# Mutating a minibinder against a DMP19 domain

The surface that the binder covers is almost entirely helical, and it mixes polar, hydrophobic and charged side chains. It belongs to the DNA mimic protein DMP19 C-terminal domain-containing protein from Bacteroidota.

Target sequence: MEFLPIIEKDKFEGQSDKDWDFIYTILEPYQHAIDEVEDENVILDQLCDDQHTLLIYDALYGQVTNGGFLQLIHNGYGPFVFDPVFIEDLERWSLNATAELLKEANVIYLNHKDYLEEERDLREFSALCKHFKEFEPFDDLFYEMMEDEVSRFRKYIEDHIAEFAKIV

Starting binder, 72 residues: MAKEIIEKIREFFSKDFDSDNQLVREWKKLRRYVVEKFPDDEDDEEVEIMDIILSPGDPRASAKALKELLSE

All structures and binding effects here are computed estimates that would need confirming by experiment. Each trial mutates the best design so far, called the reference, and is compared with it. The starting design cannot be placed reliably on the target, so its contacts are unknown.

## Trial 1: V24S, E42Q, G57Y and D58H

V24S makes a position in the binder's helix 2 polar, while the loop mutations E42Q, G57Y and D58H remove negative charges and add rings. Together they produce weaker predicted binding. The placement remains uncertain, no single mutation can be blamed, and none is kept.

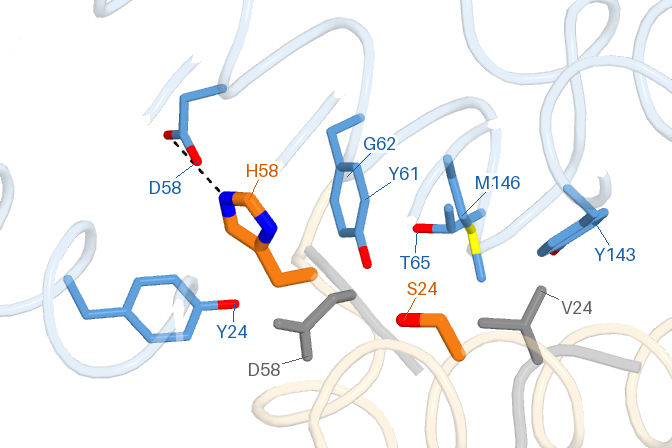
D58H and V24S near target Y61, T65 and Y143, with old side chains gray, new ones orange and target residues blue. Only one of the repeated predictions is pictured each time, with dashes for its possible hydrogen bonds; the text counts only contacts that most of the models share.

## Trial 2: W27H

W27H replaces a large indole in helix 2 with a smaller, more polar ring. This is predicted to make the binder inferior to the reference. Lost aromatic surface may be responsible, although there is no dependable complex in which to check. W27 stays.

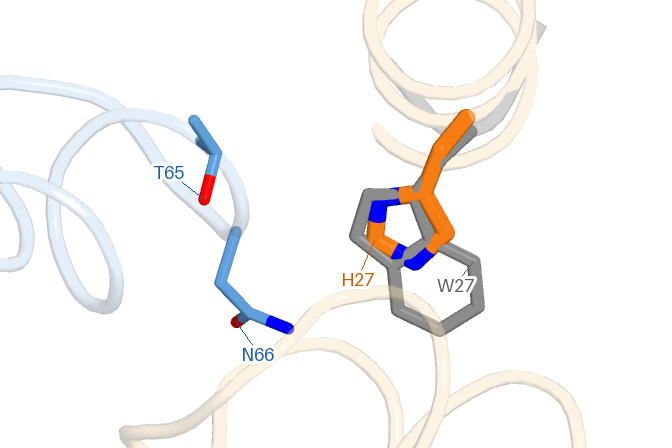
W27H beside target T65 and N66.

## Trial 3: V35A

V35A trims a branched side chain in helix 2 to a methyl group. Predicted binding suffers, and valine is retained. The contacts are still unknown, but the result suggests that hydrophobic bulk is useful here.

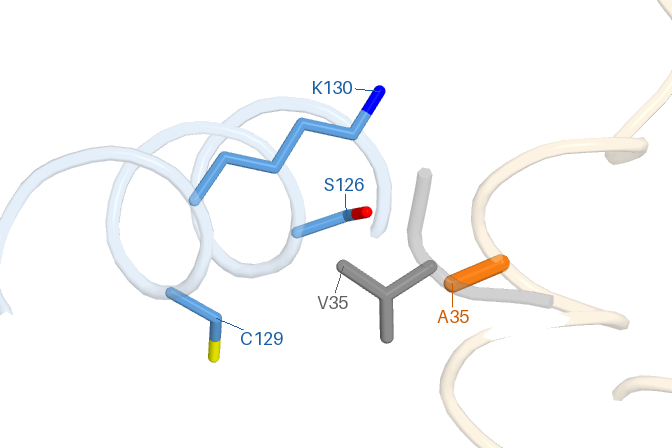
V35A beside target S126, C129 and K130.

## Trial 4: V24K, K28Y, E36D and D58N

V24K, K28Y and E36D rearrange charge and bulk along helix 2, and D58N neutralizes a loop residue. The variant is expected to bind about as well as the reference and is not adopted. It has no settled placement, and opposing effects could be cancelling.

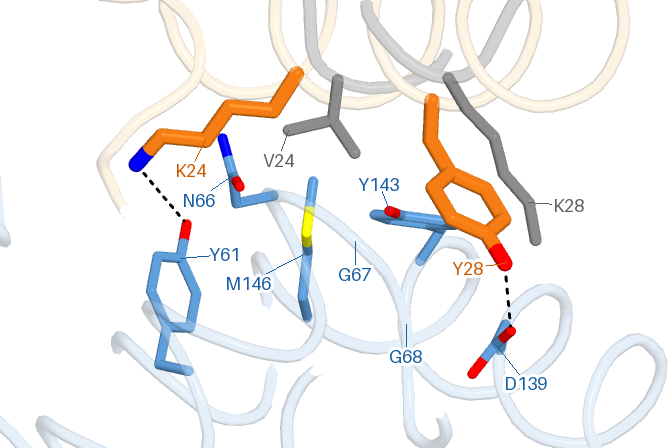
K28Y and V24K near target N66, Y143 and M146.

## Trial 5: F38Y, L54M, S55V and E72V

L54M puts a more flexible hydrophobic side chain in helix 3, while F38Y, S55V and E72V alter the polarity of loop positions. Given these mutations, the variant is expected to roughly equal the reference in binding. Its position on the target is unresolved, and the reference stands.

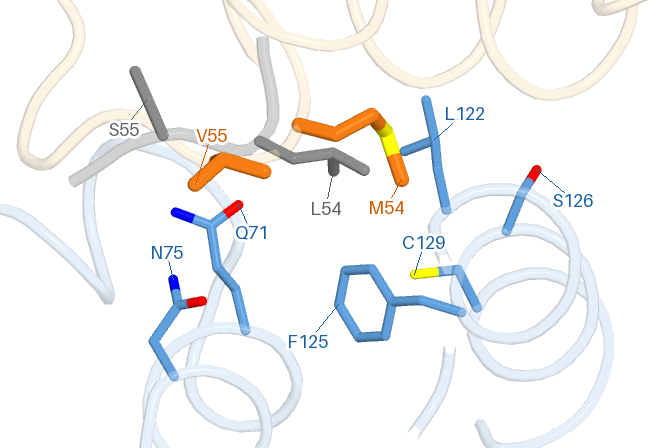
L54M and S55V near target Q71, L122 and F125.

## Trial 6: M50V and I53N

In helix 3, M50V shortens one hydrophobic side chain and I53N makes another polar. Grafting them onto the reference loosens its predicted grip, so both are dropped. Valine and asparagine are relatively poor helix formers, which offers a possible reason in the absence of reliable contacts.

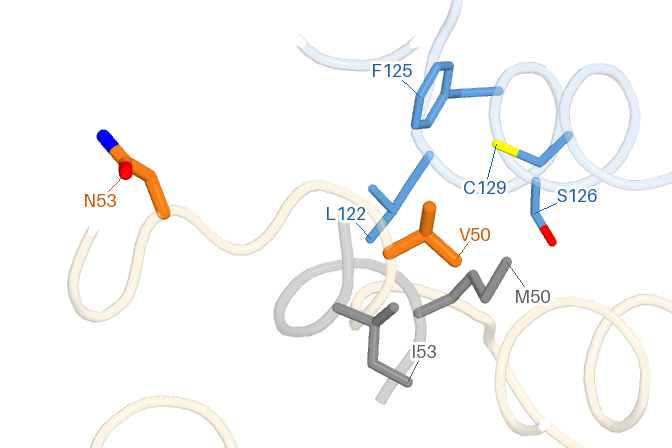
M50V and I53N near target L122, F125 and S126, with the old binder laid onto the new pose.

## Trial 7: R31M and E36M

R31M and E36M exchange oppositely charged residues in helix 2 for methionines. What the pair produces is weaker computed binding. Either charge might matter, but no trustworthy placement shows how. The starting design remains the reference.

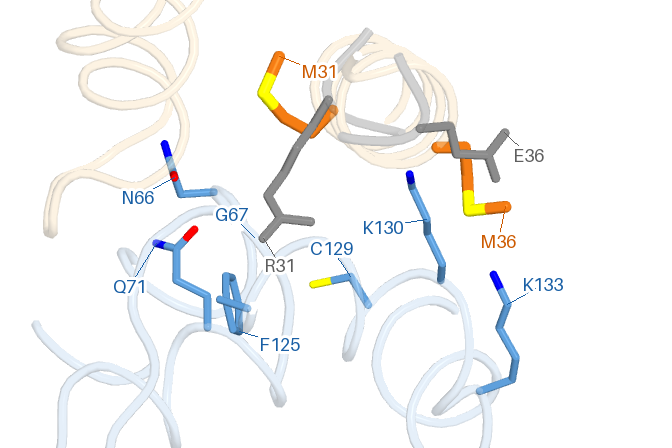
R31M and E36M near target G67, Q71 and K130.

## Trial 8: P59L

P59L replaces a proline at the start of helix 4 with leucine. This single mutation is predicted to make the binder far superior to the reference, and it is carried forward.

The binder now takes a well-defined position, with L59 resting against target N66. Leucine offers a projecting nonpolar side chain and frees the backbone from the proline ring. Either change could help this segment settle onto the target.

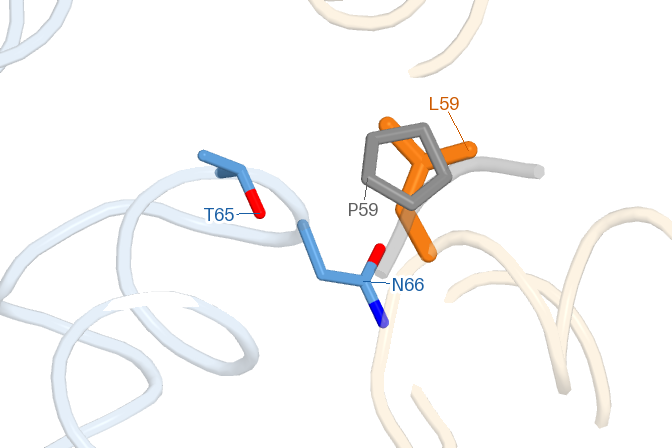
P59L beside target T65 and N66.

## Trial 9: K28L and D40E

K28L replaces a helix 2 lysine that forms a salt bridge with target D140. D40E lengthens a loop residue whose backbone hydrogen-bonds to target R123. Predicted binding suffers greatly, and neither is kept.

E40 preserves the backbone bond, whereas L28 trades the salt bridge for packing against target Y143. Binder R25 also loses its salt bridge and hydrogen bond to D140. Depriving this acidic residue of its positive partners is the likely cost, although K28L is not tested alone.

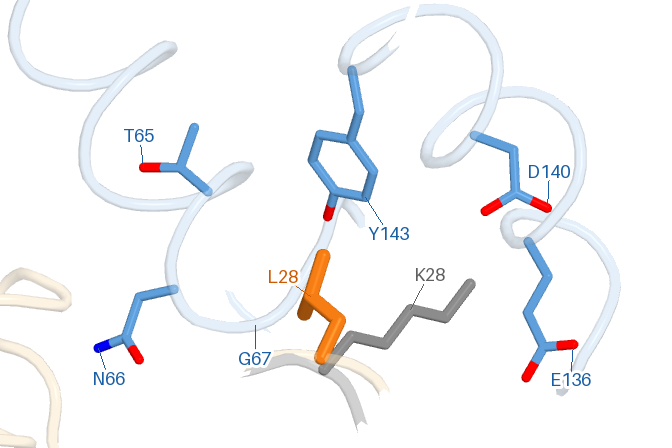
K28L near target E136, D140 and Y143.

## Trial 10: V35I and D51E

V35I enlarges the helix 2 residue lying against target K130. D51E extends a helix 3 residue that only grazes target L122. The prediction is a better binder, which becomes the reference.

I35 reaches target C129 as well as K130, while E51 remains marginal. Elsewhere, binder R60 gains a hydrogen bond to target Y24. Fuller packing at position 35 is a plausible reason, consistent with the setback from alanine, but E51 may contribute.

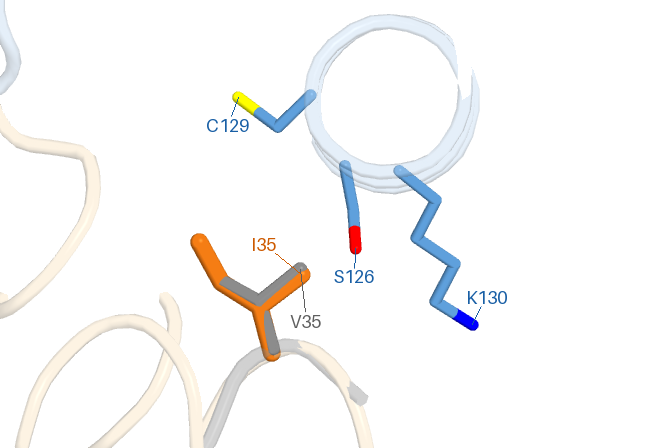
V35I beside target S126, C129 and K130.

## Trial 11: S55T

S55T adds a methyl group to a loop serine whose backbone hydrogen-bonds to target Q71. The variant is expected to fall short of the reference in binding, so serine stays.

T55 only brushes target Q71 and N75. Binder G57 takes over the bond to Q71, and P56 meets N75. The branched side chain may shift the loop, but these exchanges do not clearly explain the loss.

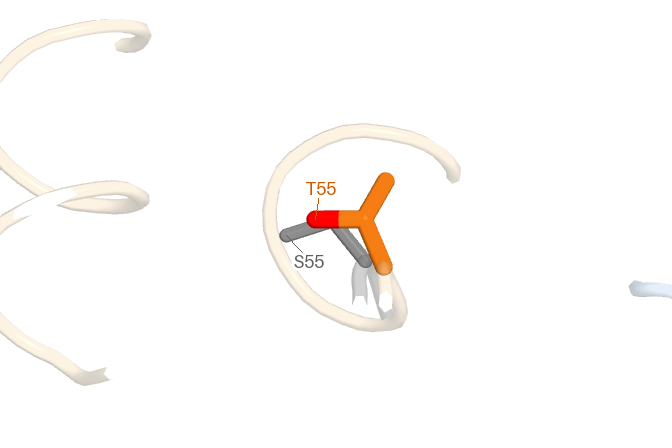
S55T, with no target residue close enough to be drawn.

## Trial 12: N21T, R32K, P39L and I52T

N21T changes a helix 2 residue that hydrogen-bonds to the backbone of target Y143 and, through its own backbone, to E147. R32K changes one that pairs with target E136 near the like-charged K133. P39L in a loop and I52T in helix 3 alter residues without lasting target contacts. Grafting all four onto the reference improves its predicted grip, and they are carried forward.

T21 keeps the old bonds, packs against Y143 and adds a hydrogen bond to E147. Threonine's methyl and hydroxyl groups suit this meeting of an aromatic ring and a carboxylate. K32 reproduces the arginine's contacts, L39 skims target R123, and T52 stays off the interface, while binder E51 now packs against target L122. T21 is a plausible contributor, but its effect is not isolated.

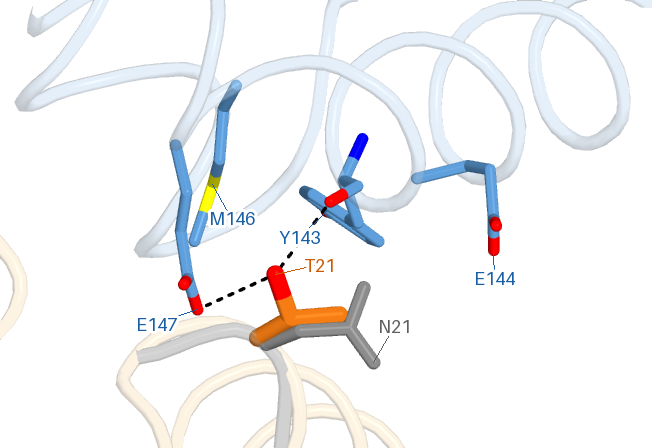
N21T beside target Y143, E144, M146 and E147.

## Trial 13: S19Q, S55T, L59E and R60Y

S19Q alters a loop residue in slight contact with target E147, and S55T one that now only grazes N66 and Q71. In helix 4, L59E replaces the leucine against target T65 and N66, and R60Y the arginine against target Y24. The combination produces much weaker predicted binding and is discarded.

E59 contacts and hydrogen-bonds to T65 but leaves N66, and Y60 finds no stable partner. Q19 remains peripheral. Although the T55 backbone bonds to N66, binder W27, P56 and G57 lose hydrogen bonds to target N66, Q63 and Q71, respectively. Disruption of this polar network probably matters, whichever mutations cause it.

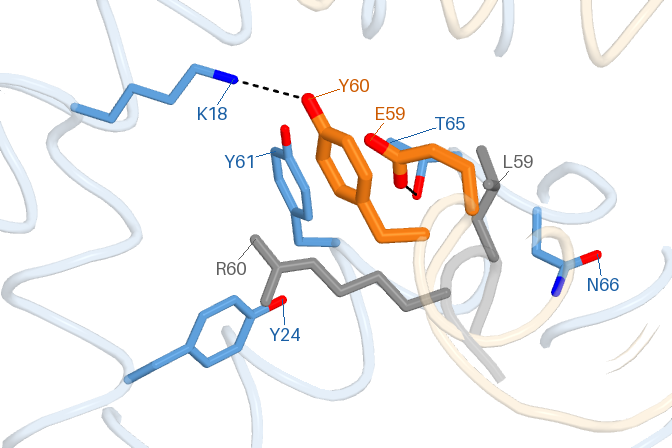
L59E and R60Y near target Y24, T65 and N66.

## Trial 14: Q22D

Q22D adds a negative charge at a helix 2 position with no persistent target contact. In predicted binding, it leaves the binder about level with the reference, and it is not adopted. D22 also lacks a partner, which probably explains the tolerance, even though binder E51 loses its packing against target L122.

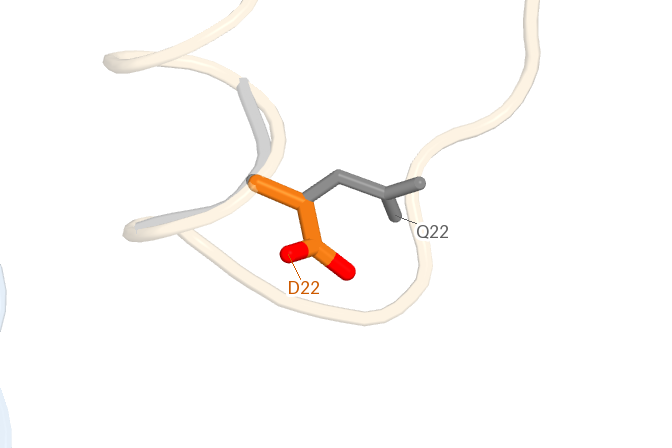
Q22D, with no target residue near enough to be shown.

## Trial 15: L23K, W27H, P56T and D58G

In helix 2, L23K alters a residue off the interface, and W27H one that packs against and hydrogen-bonds to target N66. P56T and D58G change loop residues whose backbones bond to target Q63 and N66, respectively; binder D58 also rests on target G62. Computed binding suffers, and the reference stands.

H27 keeps the same kinds of contact, T56 retains its bond and reaches target N75, and K23 makes no steady contact. G58, however, is scarcely engaged, and binder G57 and S62 lose bonds to target Q71 and N66. Removing proline and adding glycine may leave the loop too flexible. W27H, unfavorable alone in trial 2, may add to the cost.

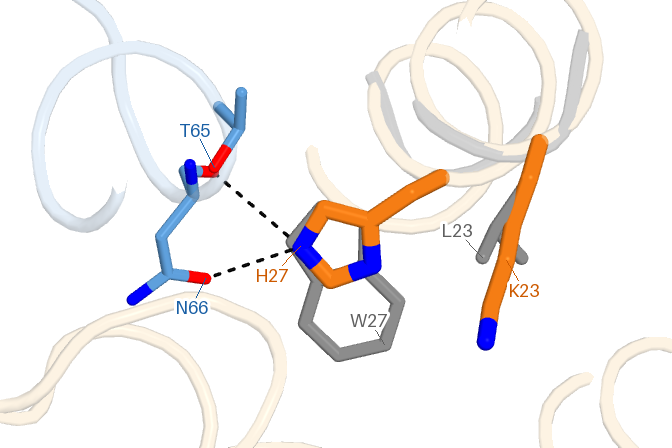
W27H and L23K, with target T65 and N66.

## Trial 16: P56Q

P56Q puts glutamine in place of the loop proline whose backbone bonds to target Q63. The prediction is a poorer binder than the reference, so proline stays.

Q56 loses that bond and only skims target N66 and Q71. Binder R31 gives up its bond to Q71, and M50 its packing against target L122. Both replacements tried here occur in poorer variants, suggesting that proline's rigidity helps shape the loop.

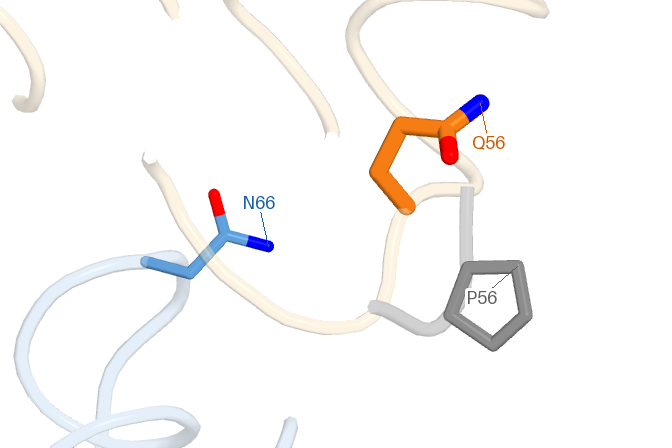
P56Q near target N66, with the old binder laid onto the new pose.

## Trial 17: T21K and S62Y

T21K replaces the helix 2 threonine engaging target Y143 and E147. S62Y replaces a helix 4 serine that hydrogen-bonds to target N66. Given both, the variant is expected to fall far short of the reference in binding, and it is set aside.

K21 gains a salt bridge with target E144 but loses threonine's side-chain hydrogen bonds. Y62 has no lasting contact, and binder P56 and G57 lose backbone bonds to target Q63 and Q71. Small hydroxyl-bearing residues seem to fit these sites better, although the two effects cannot be separated.

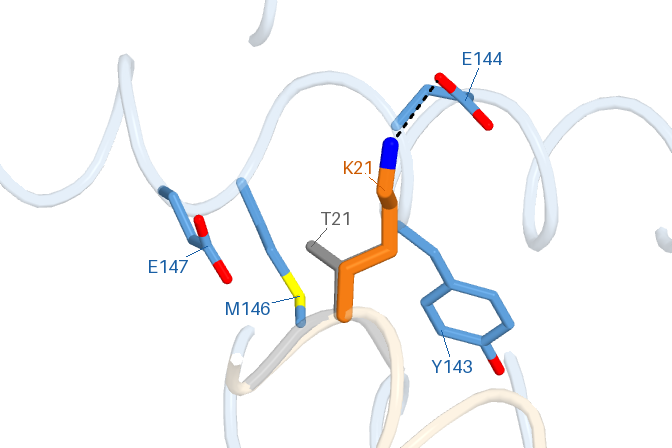
T21K beside target Y143, E144, M146 and E147.

## The final design: N21T, R32K, V35I, P39L, D51E, I52T and P59L

The best design is the trial 12 variant, which also carries the mutations of trials 8 and 10. It has a confidently modelled interface and is predicted to bind far better than the start.

Final sequence: MAKEIIEKIREFFSKDFDSDTQLVREWKKLRKYVIEKFLDDEDDEEVEIMETILSPGDLRASAKALKELLSE

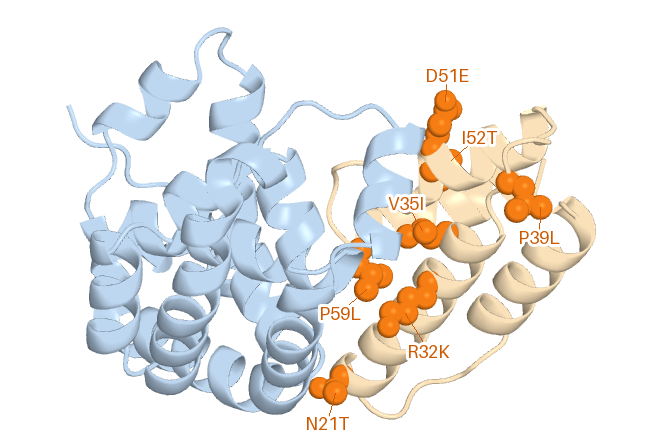
The final complex, with the target pale blue, the binder pale orange and side chains that differ from the start as orange spheres.

## What this target wants from a binder

The predictions favor a close fit around target N66. Leucine at binder position 59 has the clearest support, since it gives a large gain by itself. Nearby, the models favor an aromatic hydrogen-bond donor at W27, a small hydroxyl at S62 and a rigid proline at P56. The backbone of binder residues 56 to 58 bonds to target Q63, N66 and Q71, while binder R31 and R60 reach target Q71 and Y24.

Along helix 2, the favored pattern is threonine at 21 for target Y143 and E147, positive charges at 28 and 32 for target D140 and E136, and isoleucine at 35 for target C129 and K130. Nonpolar binder V24 meets target T65, Y143 and M146, M50 and L54 cover target L122, and F38 and E42 engage target R123. Most of these assignments rest on modelled contacts and grouped mutations.

The predictions argue against shrinking positions 27 or 35, putting threonine at 55, or replacing P56. With less certainty about the individual mutations, they also disfavor removing the charge at 28, making 59 acidic, and placing large side chains at 21 and 62.